# Side-chain changes in a nanobody designed against an acyl-CoA thioesterase

The target is an acyl-CoA thioesterase from Rhodocyclales.

Target sequence: MTLLPAVPVEIRELVLPMLANHHGTLFAGQGLQLMAKVAFMAARSLANCEVVMAGASAIDFLSPIPIGHVLTLRGQVVRVGRSSMTVQVTGLSEKAGSPATEVLGGTFEMVAIDADGRPCPIALP

Starting nanobody, numbered sequentially along its chain: QVQLVESGGGLVQVGGSLRLSCVVSGSDIEDAWMGWYRQAPGKRREMVADIIESGFTLYAGSVKGRFTISRDNAKKTSYLQMNNVKPEDTGVYYCRLDEDGDYWGQGTQVTVSS

The two are predicted to dock like this:
């Protein structure tokens, strides 16, 4: 079995009323926060040091995400530099008895820094 | 052999601007971290700005918003744009290259006068 150099990170979130707007769908800001969290976790799991977000691009909110759906977010590191990483995040929404659909995504630039606030090298296995 | 040559230092009035350059020879800098450090008389050398391989920048709090580090990999050059300079910016400014070794330039004097 061939292992990828970076293992994707996945989180699953049940969309509860406290995360939703008055129309019964997830606030876009909550969706963005969950994507950023997954990007942070994916980058940190690869880099053995603190990480910061340097940028985000191609942020898409493709469909409303109703209360009661399960949102699965997956973060995959797709580029590794000496202290920089690009994480692609995708989000799928699903309801029992229906296929999961892509509902959000984004690209996140992450940078590894040490305790002194300087660049931290990323050692790949 | 890797060499770093700074230029652009000199006398500048408070509130003025100055641009420092650092030309690297003997290395392909694409994957290198580059930076600028400074040392005032009787003080420790301190970080001013770093720029990593992706172009992401890091600044000391004392210069954030006034100084800008950049790089041009085709010219193997790093730049420090110093705007709105203050007397506390006076010192010798050193270019740093971090790659498979840690390399420093000779330094260039910046003097901020009233």
């Amino acid at each position: 079995m061939t292992l990828l150099p970076a293992v994707p990170v996945e989180i699953r979130e049940l969309v509860l009323p406290m995360l939703a707007n008055h129309h019964g769908t997830l606030f876009a800001g909550q969706g963005l926060q969950l994507m950023a969290k997954v990007a942070f976790m994916a980058a940190r799991s690869l880099a053995n040091c603190e990480v910061v977000m340097a940028g985000a691009s191609a942020i898409d909110f493709l469909s409303p995400i109703p209360i009661g759906h399960v949102l699965t977010l997956r973060g995959q590191v797709v580029r590794v530099g000496r202290s920089s990483m690009t994480v692609q995040v995708t989000g799928l929404s699903e309801k029992a008895g229906s296929p999961a659909t892509e509902v959000l995504g984004g690209t996140f630039e992450m940078v590894a820094i040490d305790a002194d606030g300087r660049p931290c090298p990323i050692a790949l296995p | 052999q890797v060499q770093l040559v700074e230029s652009g230092g000199g006398l500048v009035q408070v509130g003025g601007s100055l641009r420092l350059s650092c030309v690297v020879s003997g290395s392909d800098i694409e994957d290198a971290w580059m930076g600028w450090y400074r040392q005032a008389p009787g003080k420790r050398r301190e970080m001013v700005a770093d720029i990593i391989e992706s172009g992401f920048t890091l600044y000391a709090g004392s210069v954030k918003g006034r100084f800008t580090i950049s790089r041009d990999n085709a010219k193997k050059t790093s730049y420090l744009q110093m705007n709105n300079v203050k007397p506390e910016d006076t010192g010798v400014y050193y270019c740093r290259l971090d790659e498979d070794g840690d390399y420093w330039g000779q330094g260039t004097q910046v003097t901020v006068s009233s």

All structures and binding effects described here are computed predictions, with no experimental measurement behind them.

## 1. W33I

W33I leaves the predicted affinity of this binder about unchanged. Trp33, in the binder's CDR1, lies against target Arg82, Ser83, Pro119, Cys120 and Pro121 and hydrogen-bonds to Ser83. Isoleucine retains only the packing against Arg82 and Pro119, which suggests that neither the indole ring nor its hydrogen bond is essential. The starting design remains the current lead.

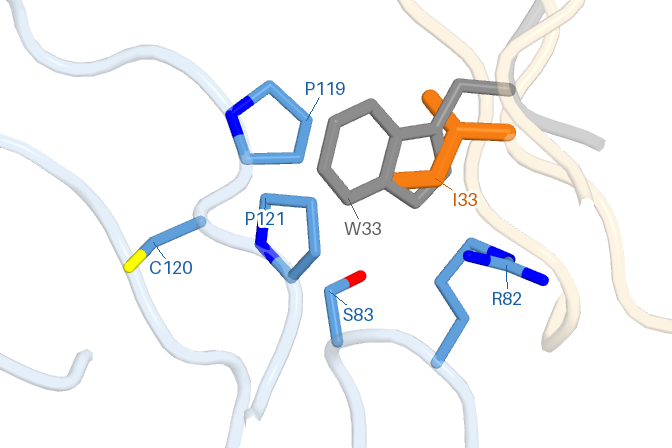
W33I beside target Arg82, Ser83 and Pro119 to Pro121, with the old side chain gray, the new one orange and target residues blue. Here and below, any dashes link polar atoms that lie close in one sampled model; the text follows the consensus of the predictions, so the two can differ.

## 2. I52T+L58F

In the I52T+L58F variant, the modelled interaction with the target is greatly weakened. In the current lead's CDR2, Ile52 rests on target Val111 and Pro119, and Leu58 on target Arg118 and Pro119. The variant cannot be placed reliably, so its contacts offer no explanation and neither change can be singled out. The pair is set aside.

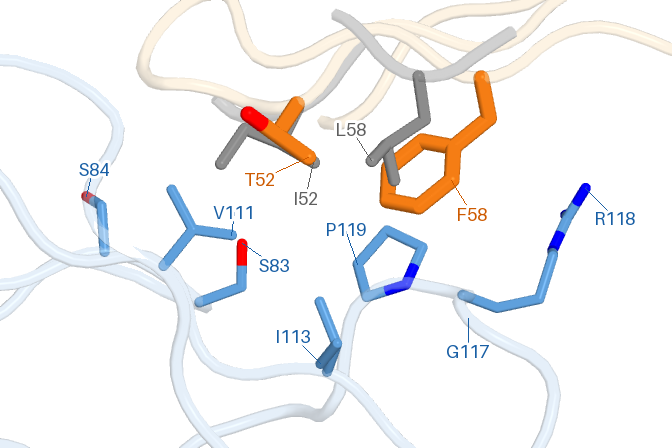
I52T+L58F among target residues including Ser84, Val111, Arg118 and Pro119.

## 3. A32T+F56L

Modelling A32T+F56L suggests much poorer binding to the target. Binder Ala32, in CDR1, only grazes target Arg82, whereas Phe56, in CDR2, covers a hydrophobic patch formed by target Val52, Ala54 and Val111. No dependable complex emerges for the variant. Loss of the ring is a plausible cause, although the paired changes cannot establish it, and neither is kept.

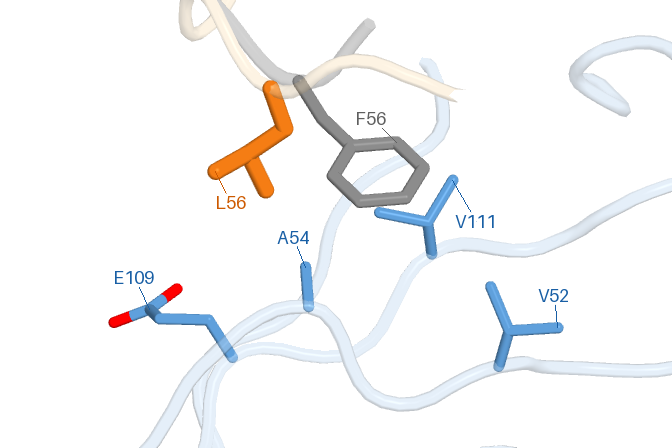
F56L with target Val52, Ala54, Glu109 and Val111.

## 4. W33D+R96I

W33D+R96I sharply lowers the predicted affinity. Binder Arg96, in CDR3, sits near the like charge of target Arg118, so isoleucine could relieve some repulsion. Aspartate, however, puts a small charged group where binder Trp33 covers target prolines and a cysteine. The variant's binding geometry is uncertain and the effects cannot be separated. The current lead stands.

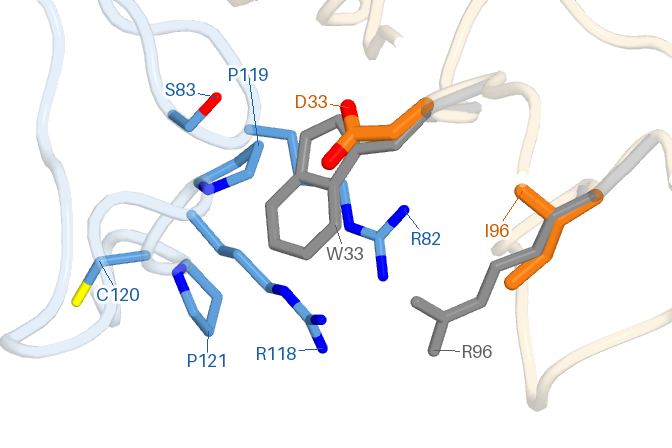
W33D+R96I superimposed on the earlier design's pose, near target Arg82, Arg118 and Pro119.

## 5. W33E+L58I

With W33E+L58I, the computed interaction is far weaker, and no reliable placement is found. Binder Trp33 and Leu58 both touch target Pro119 in the current lead. Glutamate may suit that nonpolar surface poorly despite nearby target Arg82, but the altered branching at binder position 58 could also contribute. Both changes are dropped.

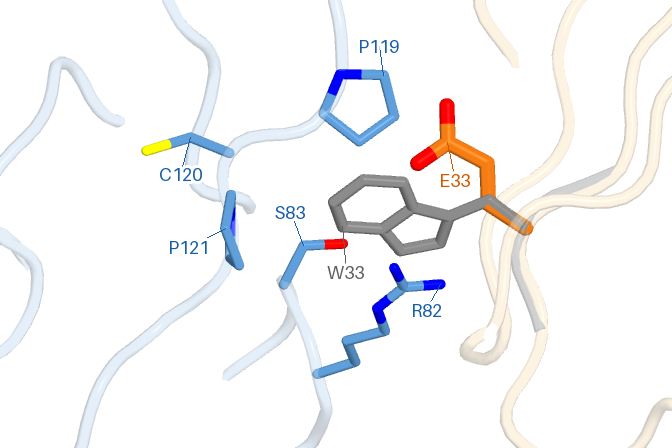
W33E superimposed on the earlier design's pose, with target Arg82, Ser83 and Pro119 to Pro121.

## 6. W33V

The prediction for W33V points to much poorer binding, with no trustworthy arrangement of the complex. Valine is only one carbon smaller than the tolerated isoleucine, so hydrophobicity alone appears insufficient. Binder position 33 probably also needs enough reach to span target Arg82 and Pro119, as tryptophan and isoleucine do. The current lead keeps Trp33.

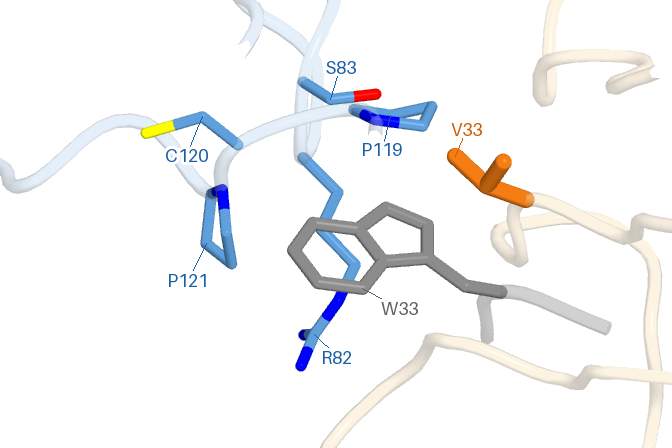
W33V facing target Arg82, Ser83 and Pro119 to Pro121.

## 7. F56M

F56M causes a large fall in expected affinity and leaves the binder without a well-defined position on the target. Methionine is nonpolar but flexible, and it may be unable to reproduce the flat, rigid face that binder Phe56 presents to target Val52, Ala54 and Val111. The change is discarded.

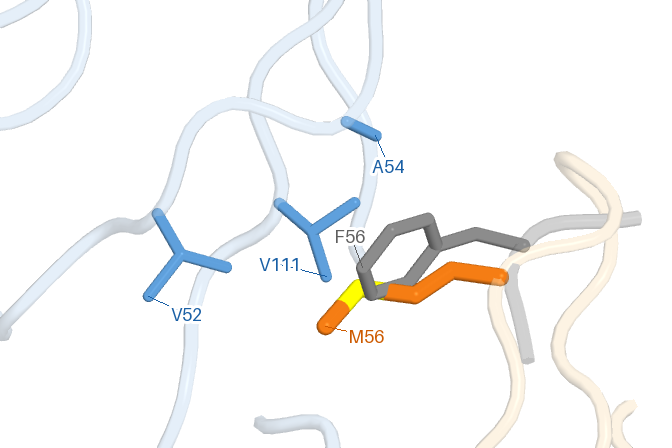
F56M beside target Val52, Ala54 and Val111.

## 8. D31S+D50F

In the D31S+D50F variant, the predicted interaction is severely weakened. Binder Asp31, in CDR1, makes only marginal contact with target Arg82, as does Asp50, in CDR2, with target Arg118 and Pro119. Removing negative charges near these arginines could be costly, as could the added bulk, but there is no credible complex in which to check either idea. Both aspartates stay.

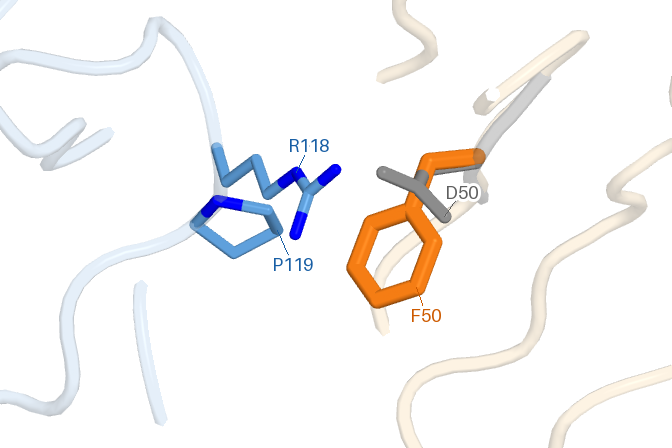
D50F superimposed on the earlier design's pose, next to target Arg118 and Pro119.

## 9. F56L

Evaluating F56L alone suggests far poorer binding, again without a reliable placement. This change is therefore enough to produce a loss like that of variant 3. Since both leucine and methionine fare badly, the patch at target Val52, Ala54 and Val111 appears to favor a broad aromatic side chain. Binder Phe56 is retained.

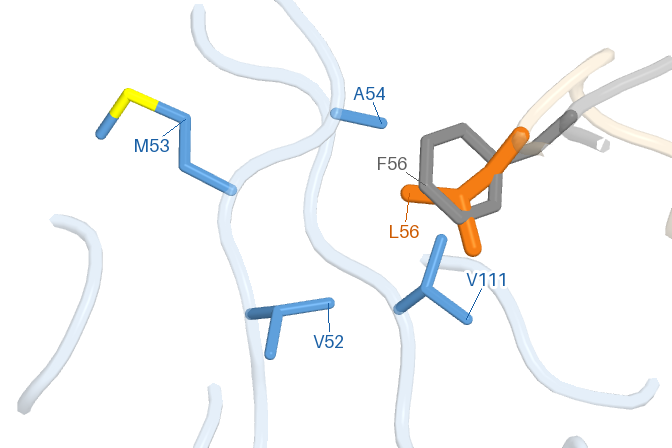
F56L with target Val52, Met53, Ala54 and Val111.

## 10. L58F

L58F raises the predicted affinity. Where binder Leu58 meets target Arg118 and Pro119, phenylalanine also reaches Ile113 and Gly117. Target Arg118 gains packing from framework Met47 and a salt bridge from binder Asp50, although binder Phe56 loses target Val52. Fuller coverage of the target loop probably accounts for the gain, and L58F alone evidently does not explain variant 2. This variant becomes the current lead.

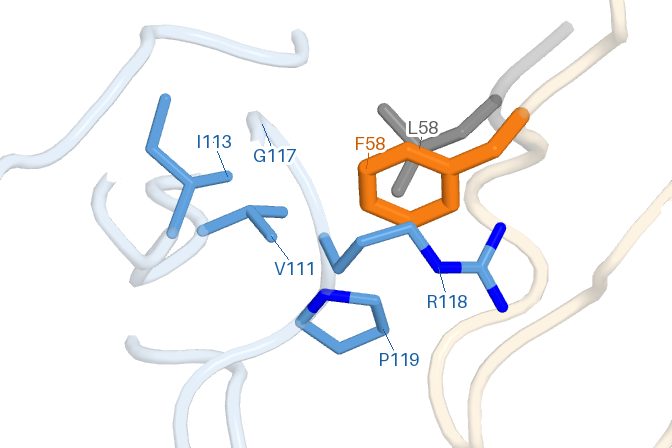
L58F against target Val111, Ile113 and Gly117 to Pro119.

## 11. F58K

In the F58K variant, the modelled interaction is weakened. Lysine hydrogen-bonds to the backbone of target Gly117 but gives up the ring's packing against Ile113 and Gly117 to Pro119. Binder Met47 also loses target Arg118, and binder Glu53 loses target Gly81. The polar contact seems a poor exchange, particularly with a positive charge brought near Arg118. The current lead keeps Phe58.

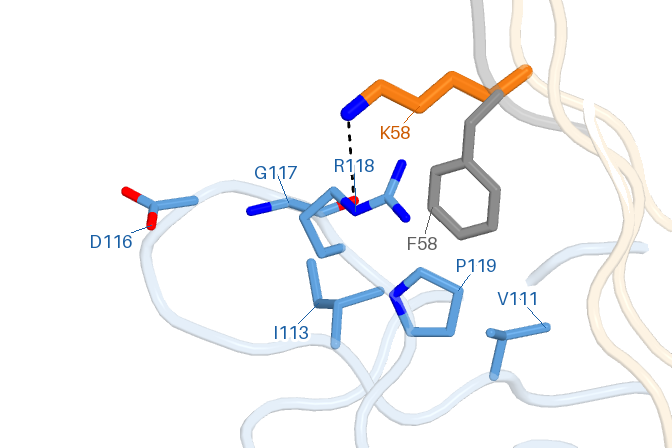
F58K with target Val111, Ile113 and Asp116 to Pro119.

## 12. W33I+S54V

Modelling W33I+S54V suggests better binding. Binder Ile33 now touches the same target residues as tryptophan, lacking only the hydrogen bond to Ser83. In CDR2, Ser54 brushes target Ser84, and valine lightly touches Arg79 as well.

Neighboring contacts also shift. Binder Asp50 gains packing against target Pro119, and binder Glu53 against target Ser83. Binder Phe56 trades target Val111 for Glu109, while binder Phe58 loses target Ile113 and Arg118. These mixed shifts give no clear explanation, and neither change is isolated in this background. Both enter the current lead.

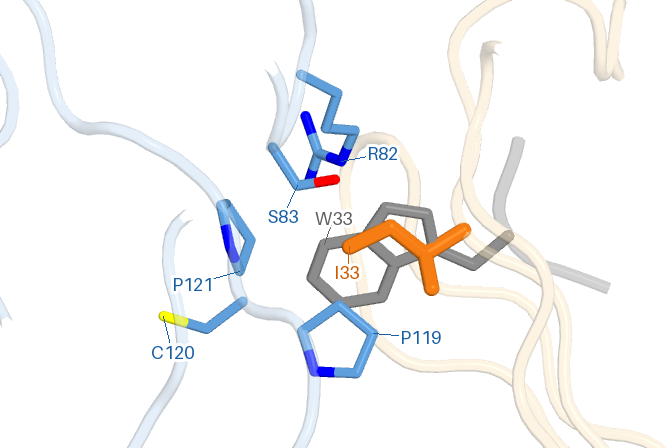
W33I alongside target Arg82, Ser83 and Pro119 to Pro121.

## 13. V54F+E99D

V54F+E99D greatly lowers the computed affinity. Binder Phe54 settles against target Arg79, which valine scarcely reaches, but in CDR3 Asp99 loses the backbone hydrogen bond that Glu99 makes to target Arg82. The salt bridge from binder Asp98 to Arg82 also disappears, as does the packing of binder Glu53 against target Ser83. Either change could be responsible, and the pair is not adopted.

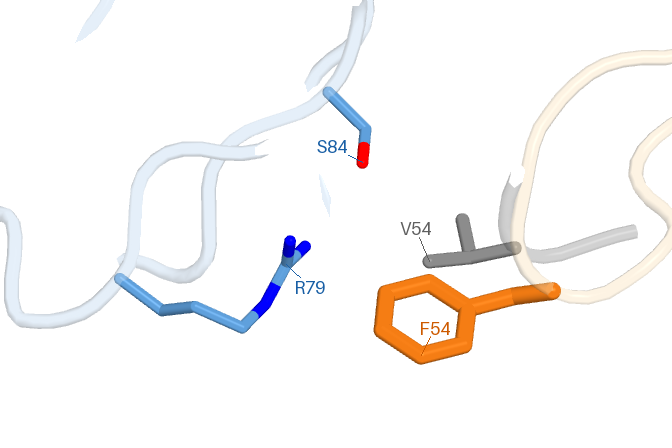
V54F near target Arg79 and Ser84.

## 14. V54F

With V54F alone, the predicted interaction is again much weaker, so the loss does not require E99D. The ring gains packing against target Arg79 while binder Glu53 loses its packing against target Ser83. That modest exchange hardly explains so large a drop, though the bulkier residue may strain CDR2 in this background. The current lead keeps Val54.

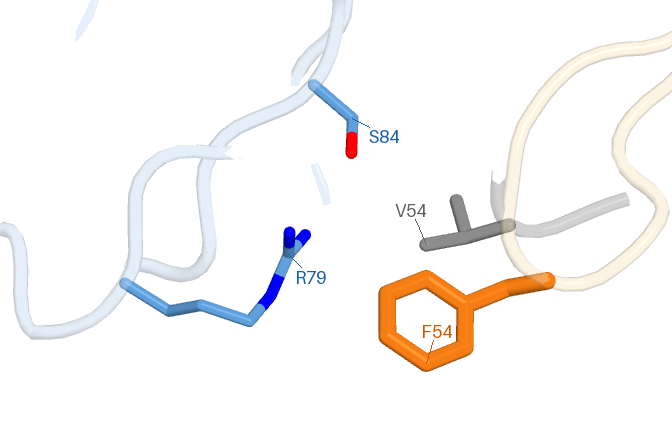
V54F with target Arg79 and Ser84.

## 15. E99D

Evaluating E99D suggests essentially unchanged binding. Binder Asp99 preserves both the negative charge and the backbone hydrogen bond to target Arg82. Binder Asp98 loses its salt bridge to that arginine, but binder Asp31 and Asp100 form their own, and Asp31 adds a backbone hydrogen bond. The surrounding acidic residues seem able to substitute for one another. The current lead is unchanged.

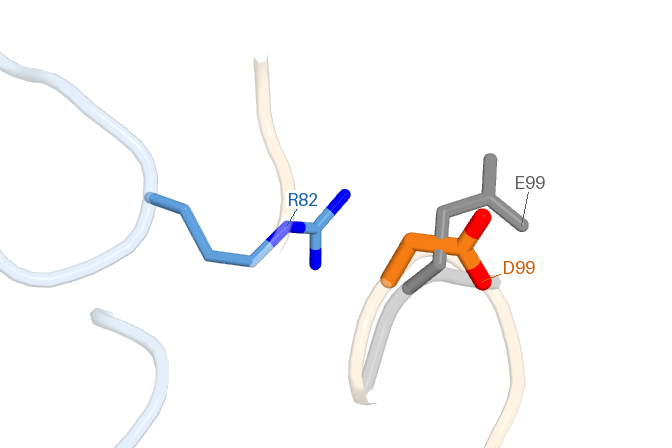
E99D beside target Arg82.

## 16. I52T+V54F

I52T+V54F raises the predicted affinity. Binder Thr52 keeps isoleucine's contacts with target Val111 and Pro119 and adds a hydrogen bond to Ser84. Binder Phe54 now lies across target Arg79, Gly81, Ser84 and Met85, well beyond valine's light contact, and binder Phe56 regains target Val111.

Only I52T distinguishes this variant from variant 14, so the smaller, hydrogen-bonding threonine probably lets CDR2 seat the ring. Whether it would help without Phe54 is untested. Both changes are carried forward.

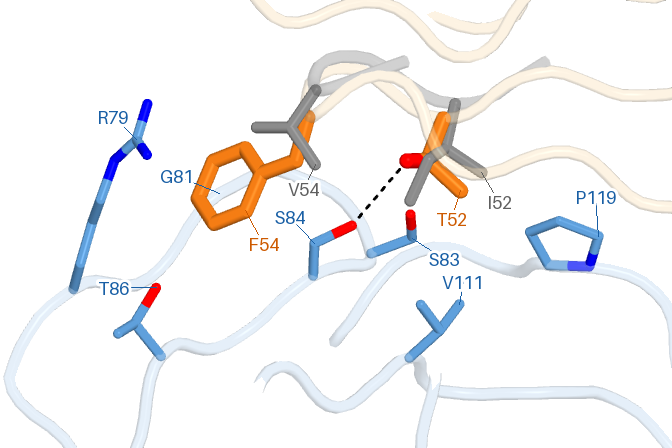
I52T+V54F among target residues including Arg79, Gly81, Ser84, Val111 and Pro119.

## The resulting design and the target's preferences

The best design overall is variant 16, which carries W33I+I52T+S54F+L58F relative to the start. It is predicted to bind far better than the starting nanobody, and its interface is modelled with confidence.

Final sequence: QVQLVESGGGLVQVGGSLRLSCVVSGSDIEDAIMGWYRQAPGKRREMVADITEFGFTFYAGSVKGRFTISRDNAKKTSYLQMNNVKPEDTGVYYCRLDEDGDYWGQGTQVTVSS

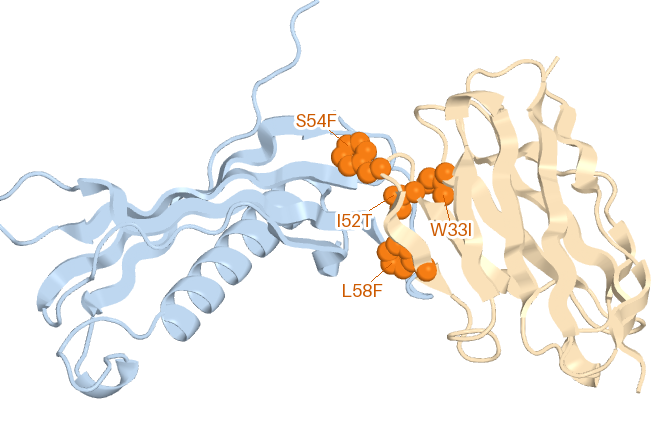
The whole final complex, with the target pale blue, the binder pale orange and side chains that differ from the start as orange spheres.

The predictions favor an interface carried largely by CDR2, with phenylalanine at binder positions 56 and 58. In the final complex, Phe56 covers target Ala54, Glu109 and Val111, and Phe58 covers target Val52, Val111 and Pro119. Binder Phe54 is favored when accompanied by Thr52, whose hydroxyl suits target Ser84. In CDR1, position 33 appears to need a hydrophobic side chain with at least the reach of isoleucine.

Polar contacts surround this packing. Binder Glu53 hydrogen-bonds to the target backbone from Arg82 to Ser84, binder Asp31, Asp98 and Glu99 engage target Arg82, and binder Tyr37 and Asp50 hold target Arg118, though most of these residues are not tested individually.

The predictions disfavor leucine or methionine at binder position 56, lysine at 58, valine at 33, and Phe54 alongside Ile52. Acidic residues at 33 and replacement of Asp31 and Asp50 also look unfavorable, on the weaker evidence of paired changes. These preferences depend on context: I52T+L58F fares very poorly in the starting nanobody, yet both changes belong to the design with the best predicted binding.